# Side-chain replacements in a minibinder for RNA polymerase subunit omega

The target was DNA-directed RNA polymerase subunit omega from a Nitrospinota bacterium.

Target sequence: MSSNLEEEYSDEDISVVETVEVIDKDREDIDINIFNQEYEKIKTDYKTKPFLTKYERTRVLSERTQQLANGSISFLKNPEAYHNIYEIAIQELRQKKIPFIIKRSFSSNNFELWKLEDLLII

Starting binder sequence: NLLYNFLEMKEEAKDLVKQFMKLKKKMGDKVTESDIESFIDMVKEKIEEDVEEGLYTEEQAEELIKYFEKLLEEALQ

This is the structural model for those sequences.
Amino acid sequence: MSSNLEEEYSDEDISVVETVEVIDKDREDIDINIFNQEYEKIKTDYKTKPFLTKYERTRVLSERTQQLANGSISFLKNPEAYHNIYEIAIQELRQKKIPFIIKRSFSSNNFELWKLEDLLII
Amino acid sequence: NLLYNFLEMKEEAKDLVKQFMKLKKKMGDKVTESDIESFIDMVKEKIEEDVEEGLYTEEQAEELIKYFEKLLEEALQ
């Protein structure tokens, strides 16, 4: 007799994420060429779900809003149509124009790097 | 306006299903039944939160969930 127990545990193979970091891909701690080459191959072995979490969304918007407040140019075609820089950041996120990478760490040496553009935002 | 928010969420549901199917195509077998269930649960949670915030009514939320599930079912065929 098969058991529903196996179905209840299907999601438990996912490693517990200890910390989340938001990385602007223009930072020197990531070699973009190596990252792009490795990412497409290793993405198929990823353990975490392909959804942007509420915490990650908050972290992305906070960092992007700070960048805009410091004078960064918006990626939107018509940013002046919005009330404030927070609304601009939200629209940039919805349009998948923010070039960020989400680092999900399970331990100091065990992590996943997700392109923000590849995460579903709900 | 309740009607405006309801119609906006219907458009959002279409966009979310399109985005999910694009992800599924890119990742192939990595997108599991569990991921489909998680997607559905997250959309339902957002709709419930919208009701708590007064964006639309419980009756509208039920219609939105049915609409979303129909869209997803059709896309997954």

All structures and outcomes here were computed, and none was confirmed by experiment.

## Arginine in place of Glu12

The first design put arginine in place of Glu12, a residue in the binder's first helix with no steady target contact. The replacement was predicted to boost binding, and this design became the parent sequence. Arg12 lay against the target's Arg94 and hydrogen-bonded to the backbone of target Ile121. Its reach and hydrogen bonding apparently outweighed the cost of bringing like charges together.

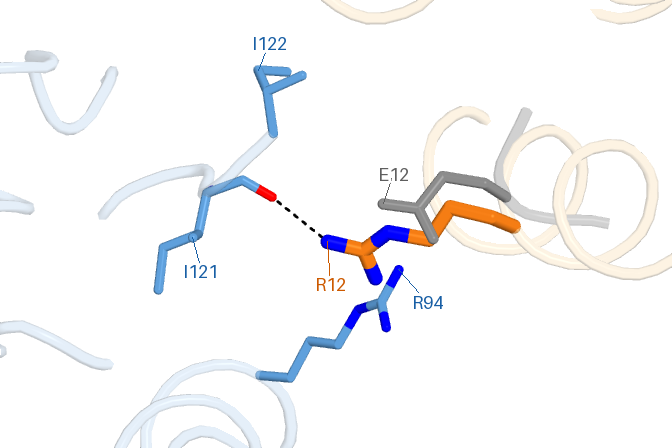
Arginine in place of Glu12 near Arg94, Ile121 and Ile122, with the old side chain gray, the new one orange and target residues blue. Dashes in these pictures mark polar contacts in a single prediction; the text follows the consensus of the predictions, so the two can differ.

## Lysine in place of Glu45

Glu45, in the binder's second helix, rested against the target's Lys54 and formed a salt bridge with it. With lysine in its place, the design scored below the parent sequence and was dropped. Lys45 found no steady partner, and binder Lys46 lost contact with target Ile122. Turning an attractive charge into a repulsive one was the likely cost.

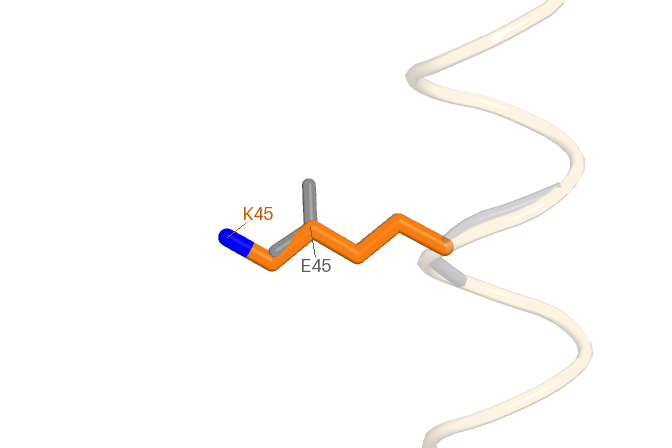
Lysine in place of Glu45, with the old binder overlaid on the new pose and no target residue near enough to draw.

## Alanine in place of Val51

Next came alanine in place of the binder's Val51, a second-helix residue with no steady target contact. Predicted binding was essentially unchanged, so the parent sequence stayed. Alanine made no lasting contact either, suggesting that this position mattered little to the interface.

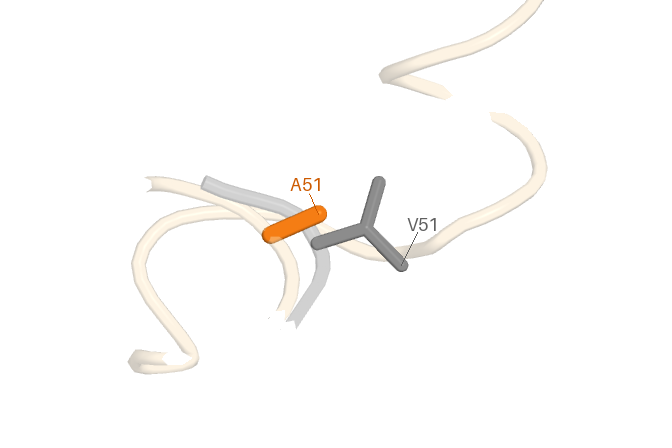
Alanine in place of Val51, with no target residue close enough to show.

## Tyrosine in place of Phe39

Phe39 of the second helix sat against the target's Phe51, Leu120 and Ile122. Tyrosine in its place was computed to be highly unfavorable and was discarded. The binder could no longer be placed with confidence. Tyrosine adds only a hydroxyl, but that polar group may have been hard to bury among such hydrophobic neighbors.

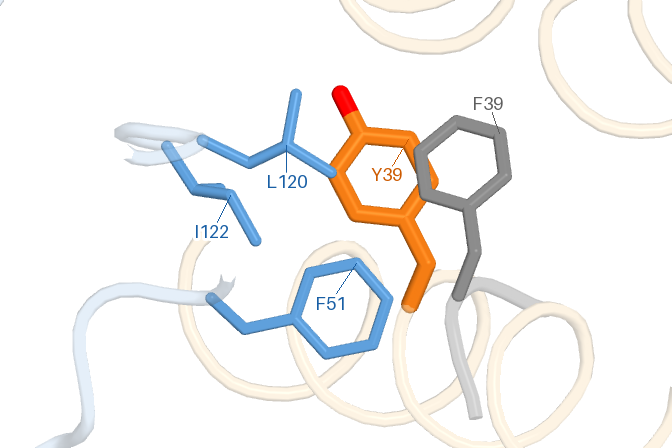
Tyrosine in place of Phe39, shown with target Phe51, Leu120 and Ile122.

## Phenylalanine in place of Leu16, alanine in place of Val51

This design combined phenylalanine in place of Leu16, which touched target Ile122 from the first helix, with alanine in place of the binder's noncontacting Val51. It was a better predicted binder, and both replacements were carried forward.

Phe16 still met Ile122. The hydrogen bond to the target's Ile121 backbone passed from Arg12 to binder Gln19, binder Ser38 gained one to target Lys49, and Phe39 left target Phe51. Since Ala51 alone had been neutral, phenylalanine probably supplied the gain, perhaps by covering Ile122 more fully.

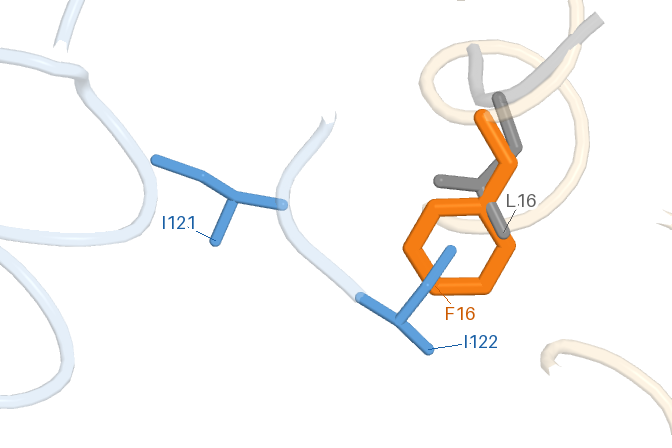
Phenylalanine in place of Leu16 beside target Ile121 and Ile122.

## Tyrosine in place of Met27

At the end of the first helix, Met27 touched the target's Pro50. Tyrosine in its place scored above the parent sequence and was adopted. The ring lay against target Lys43 and Tyr46, probably offering a broader, more rigid surface than methionine. Elsewhere, binder Leu23 reached target Leu120 and Phe39 regained target Phe51, while Ser38 traded its hydrogen bond with target Lys49 for simple packing.

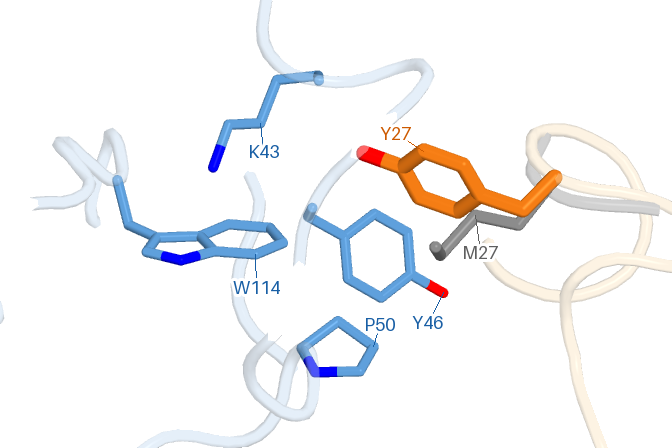
Tyrosine in place of Met27 among target Lys43, Tyr46, Pro50 and Trp114.

## Glutamate in place of Asp35, methionine in place of Val43

In the second helix, glutamate went in place of Asp35, which formed a salt bridge with target Lys49, and methionine in place of Val43, which grazed target Ile122. The pair was predicted to diminish binding sharply and was rejected. No reliable binding arrangement emerged. Both new side chains were longer and may have fitted poorly, but neither was tested alone.

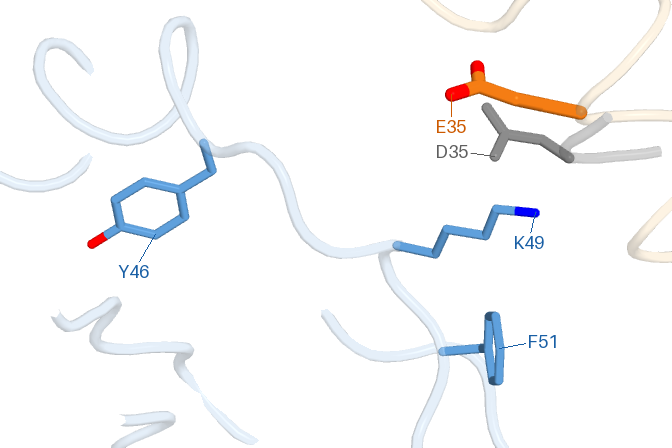
Glutamate in place of Asp35, with target Tyr46, Lys49 and Phe51.

## Phenylalanine in place of Gln19, tyrosine in place of Ser38, leucine in place of Met42

Binder Gln19 touched the target's Leu120 and hydrogen-bonded to its Lys96 and Ile121 backbone. Ser38 lay against target Lys49 and Phe51, and Met42 against target Phe51 and Ile122. With phenylalanine, tyrosine and leucine in their respective places, the design scored far below the parent sequence and was set aside.

The new residues kept those packing partners, but Phe19 could not reproduce glutamine's hydrogen bonds. Binder Phe20 also lost target Leu120, and Ser34 lost its hydrogen bond to target Lys49. Missing polar contacts plausibly contributed, though no single replacement could be blamed.

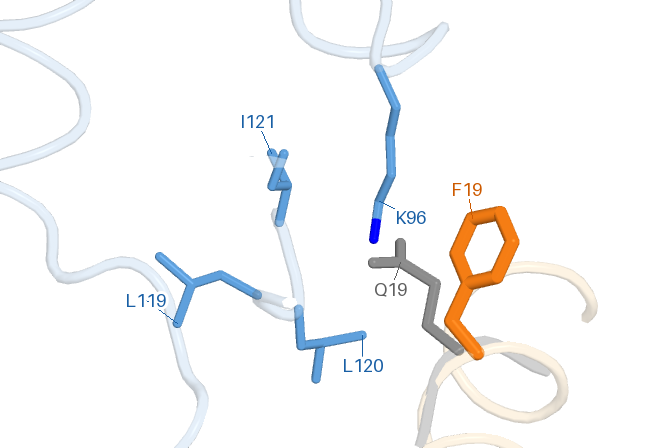
Phenylalanine in place of Gln19 near target Lys96, Leu119, Leu120 and Ile121.

## Leucine in place of Phe16, tyrosine in place of Leu23, arginine in place of Tyr27

Along the first helix, leucine went in place of Phe16, tyrosine in place of Leu23 and arginine in place of Tyr27. The old residues touched, respectively, the target's Ile122; its Pro50, Phe51 and Leu120; and its Lys43 and Tyr46. The result was a much poorer predicted binder and was not kept.

Leu16 still met Ile122, but Tyr23 retained only Pro50 and Arg27 shifted to target Thr44. Binder Gln19 lost its backbone hydrogen bond, and Phe39 swapped Leu120 for Ile122. Binder Lys30 gained a salt bridge with target Asp45, apparently too little to offset the reduced hydrophobic packing.

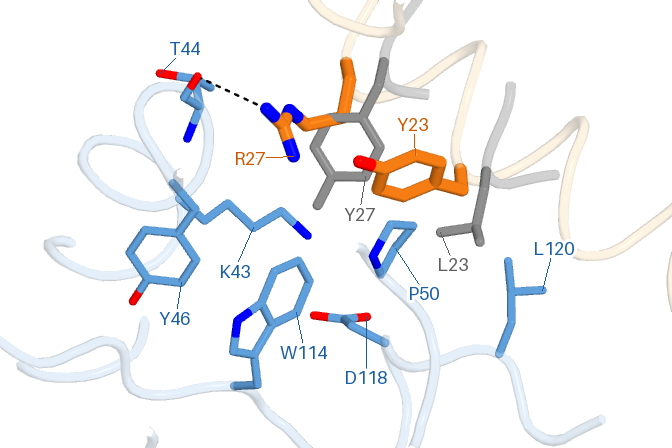
Arginine in place of Tyr27 and tyrosine in place of Leu23, with target residues including Lys43, Thr44, Pro50 and Leu120.

## Threonine in place of Val17

Val17, in the first helix, had no steady target contact. Threonine in its place was computed to be strongly unfavorable, leaving the parent sequence as it was. Thr17 made no steady contact either, although binder Glu8 lost its salt bridge with target Arg94. The contacts did not explain so large a drop; a polar group might have disturbed the binder's own packing.

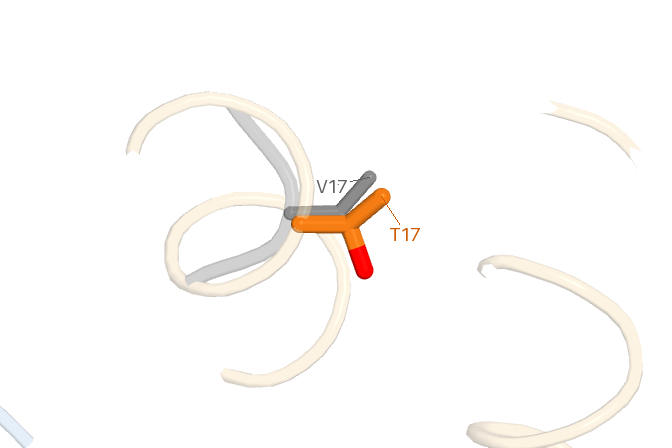
Threonine in place of Val17, with no target residue within drawing range.

## Methionine in place of Glu8

Early in the first helix, Glu8 paired with the target's Arg94. Methionine in its place was predicted to diminish binding and was not retained. Met8 had no steady partner, and binder Ser34 lost its hydrogen bond to target Lys49. The negative charge was probably what made this position useful.

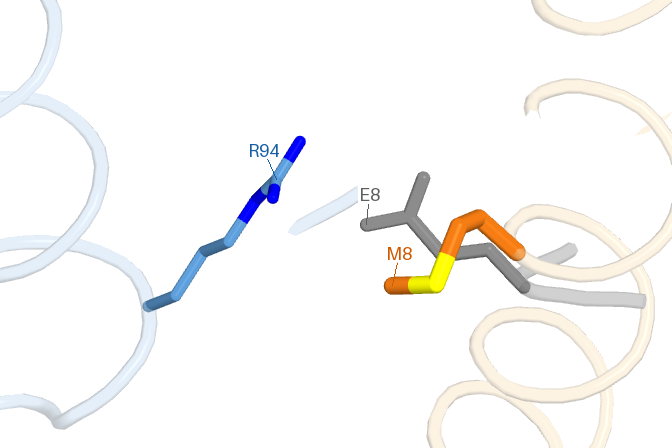
Methionine in place of Glu8, shown with target Arg94.

## Isoleucine in place of Lys26, leucine in place of Val31, glutamine in place of Glu37

This design had isoleucine in place of Lys26, leucine in place of Val31 and glutamine in place of Glu37. Lys26 only brushed target Glu40 and Asp118, while Val31 in the loop and Glu37 in the second helix had no steady partners. The combination scored above the parent sequence and succeeded it.

Leu31 reached target Pro50, Ile26 grazed target Lys43 and Thr44, and Gln37 stayed unengaged. Binder Tyr27 gained contact with Thr44 and Pro50 and a hydrogen bond to the Lys43 backbone. Binder Ser34 and Asp35 lost their polar links to target Lys49, and Ser38 left target Phe51. Closer packing around Pro50 may have outweighed those losses, but the credit could not be divided among the replacements.

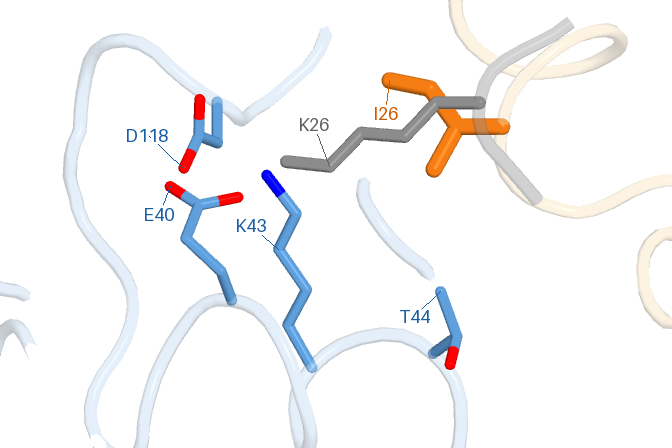
Isoleucine in place of Lys26 near target Glu40, Lys43, Thr44 and Asp118.

## Lysine in place of Glu8, leucine in place of Phe16, aspartate in place of Glu49

Binder Glu8 and Glu49 formed salt bridges with target Arg94 and Lys54, respectively, and Phe16 touched target Ile122. Lysine in place of Glu8, leucine in place of Phe16 and aspartate in place of Glu49 gave a poorer predicted binder, which was dropped.

Asp49 and Leu16 kept their partners, but Lys8 had none, and binder Gln19 lost its hydrogen bond to target Lys96. Arg12, Asp35 and Phe39 of the binder gained contacts. Losing the acid at 8 and the ring at 16 probably cost more, in line with earlier designs.

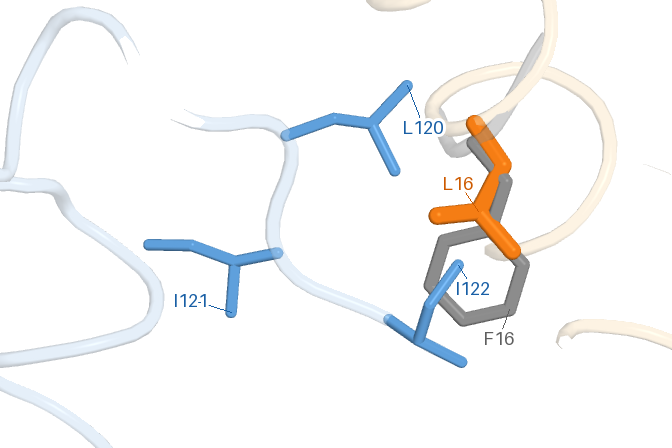
Leucine in place of Phe16 beside target Leu120, Ile121 and Ile122.

## Aspartate in place of Ser38

In the current parent sequence, Ser38 touched and hydrogen-bonded to the target's Lys49. Aspartate in its place was computed to be about neutral and was not adopted. Asp38 formed a salt bridge with the same lysine. The cost of stripping water from a charged group may have canceled the added attraction.

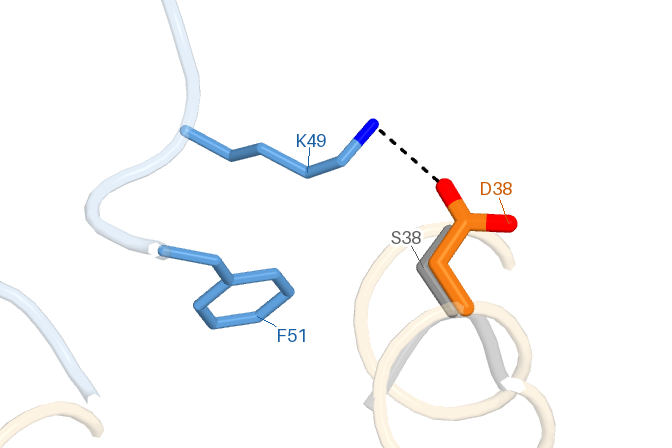
Aspartate in place of Ser38, with target Lys49 and Phe51.

## Tryptophan in place of Phe39

Phe39 now rested on target Phe51 and Leu120. The design with tryptophan in its place scored below the parent sequence and was rejected. Trp39 met Leu120 and Ile122 instead. Binder Leu23 lost Phe51, and both Tyr27 and Leu31 lost target Pro50, despite gains at binder Lys30, Asp35 and Ser38. Like tyrosine, tryptophan may have been too large or too polar for this spot.

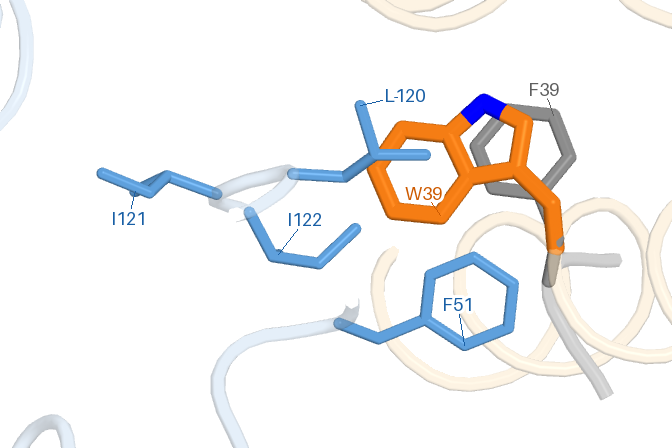
Tryptophan in place of Phe39 among target Phe51, Leu120, Ile121 and Ile122.

## Lysine in place of Glu49

Lysine went in place of the binder's Glu49, a salt-bridge partner of target Lys54. The design scored about level with the parent sequence, which was retained. The new lysine made no steady contact. Binder Asp35 regained its salt bridge with the target's Lys49, while Ser38 stopped packing there. That regained bridge may have compensated, or binder Glu45 may have sufficed for Lys54.

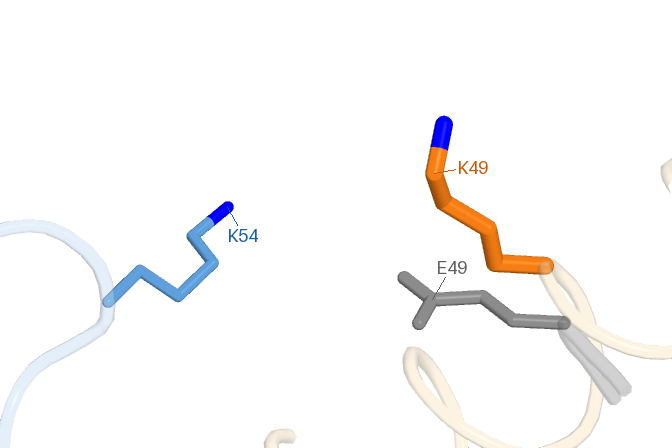
Lysine in place of Glu49, shown with target Lys54.

## Glutamine in place of Glu8, leucine in place of Phe16, tyrosine in place of Leu31

Here glutamine went in place of Glu8, leucine in place of Phe16 and tyrosine in place of Leu31, whose target partners were Arg94, Ile122 and Pro50, respectively. Together they were predicted to diminish binding greatly, and none was kept.

Tyr31 touched both Pro50 and target Phe51, and Leu16 kept Ile122, but Gln8 had no steady partner. Binder Arg12 left Arg94 and took over Gln19's hydrogen bond to the target's Ile121 backbone, while Phe20 lost target Leu120. A loosened first helix seemed the likely cost, though the replacements' shares were unclear.

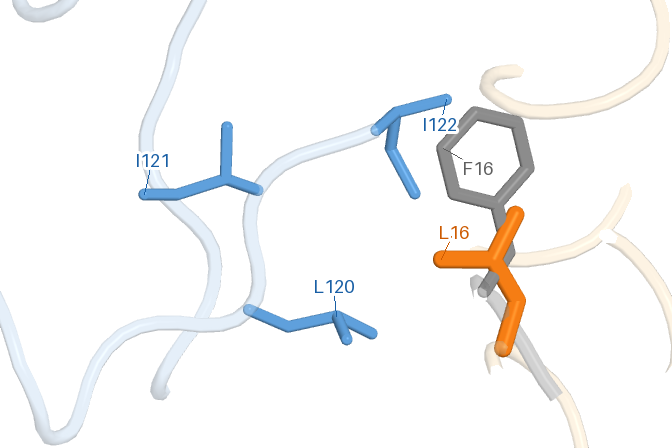
Leucine in place of Phe16, drawn with target Leu120, Ile121 and Ile122.

## Methionine in place of Gln19, glutamine in place of Lys30

Gln19 still touched the target's Leu120 and hydrogen-bonded to its Lys96 and Ile121 backbone. In the binder's loop, Lys30 engaged the target's Thr44 backbone and formed a salt bridge with its Asp45. Methionine in place of Gln19 with glutamine in place of Lys30 was computed to be very unfavorable and was discarded. The modelled binding position became uncertain, perhaps because polar anchors at separate sites were removed together.

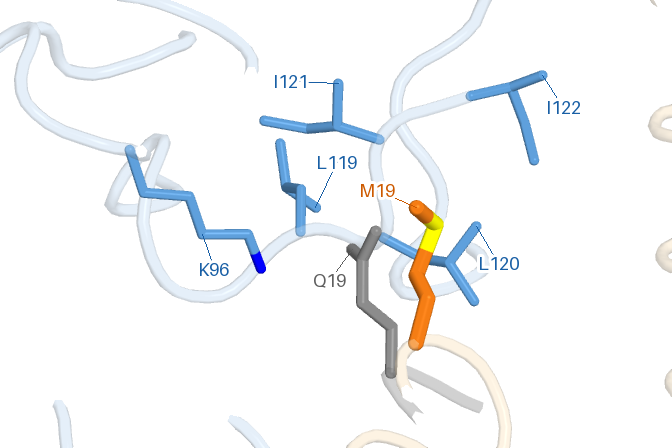
Methionine in place of Gln19, overlaid on the earlier design's pose, with target Lys96, Leu119, Leu120, Ile121 and Ile122.

## Glutamine in place of Ser38

Glutamine went in place of Ser38, which lay against target Lys49 and hydrogen-bonded to it. Predicted binding hardly moved, and the parent sequence stood. Gln38 touched target Phe51 while binder Phe39 lost it, and binder Asp35 paired with Lys49. Contacts seemed to be exchanged with no net gain.

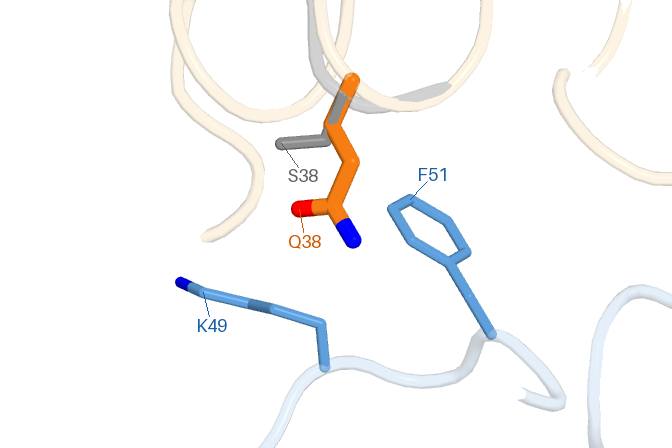
Glutamine in place of Ser38 near target Lys49 and Phe51.

## What the predictions favor

The best design carried Arg12, Phe16, Ile26, Tyr27, Leu31, Gln37 and Ala51. It scored far above the starting binder and had a confidently predicted interface.

Final binder sequence: NLLYNFLEMKERAKDFVKQFMKLKKIYGDKLTESDIQSFIDMVKEKIEEDAEEGLYTEEQAEELIKYFEKLLEEALQ

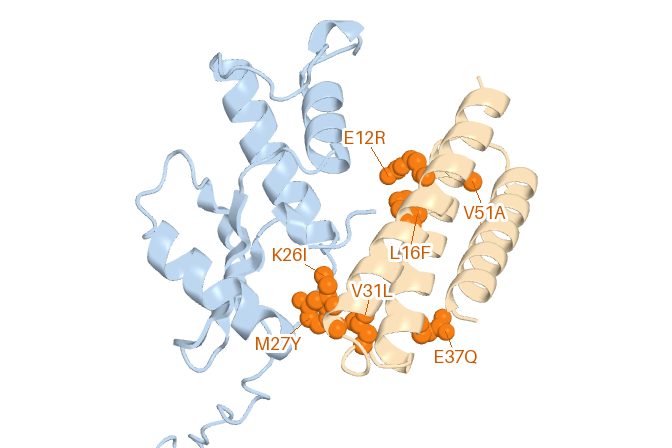
The final complex, with the target pale blue, the binder pale orange and side chains that differ from the start as orange spheres.

The predictions favor hydrophobic coverage of the target's Pro50, Phe51, Leu120 and Ile122, supplied by binder Phe16, Phe20, Leu23, Leu31, Phe39 and Met42. Phenylalanine was preferred at 39 and probably at 16. Tyrosine suited 27, where it could both pack and hydrogen-bond to the target's Lys43 backbone.

Around that patch, they favor acids at binder positions 8 and 45, facing target Arg94 and Lys54, and arginine at 12. Gln19 and Lys30 also looked worth keeping for their polar contacts, though neither was replaced alone. Binder positions 38, 49 and 51 tolerated the single replacements tried.

The predictions argue against tyrosine or tryptophan at 39, removing the acid at 8 or reversing the charge at 45. They also disfavor threonine at 17, even though that position made no steady contact with the target.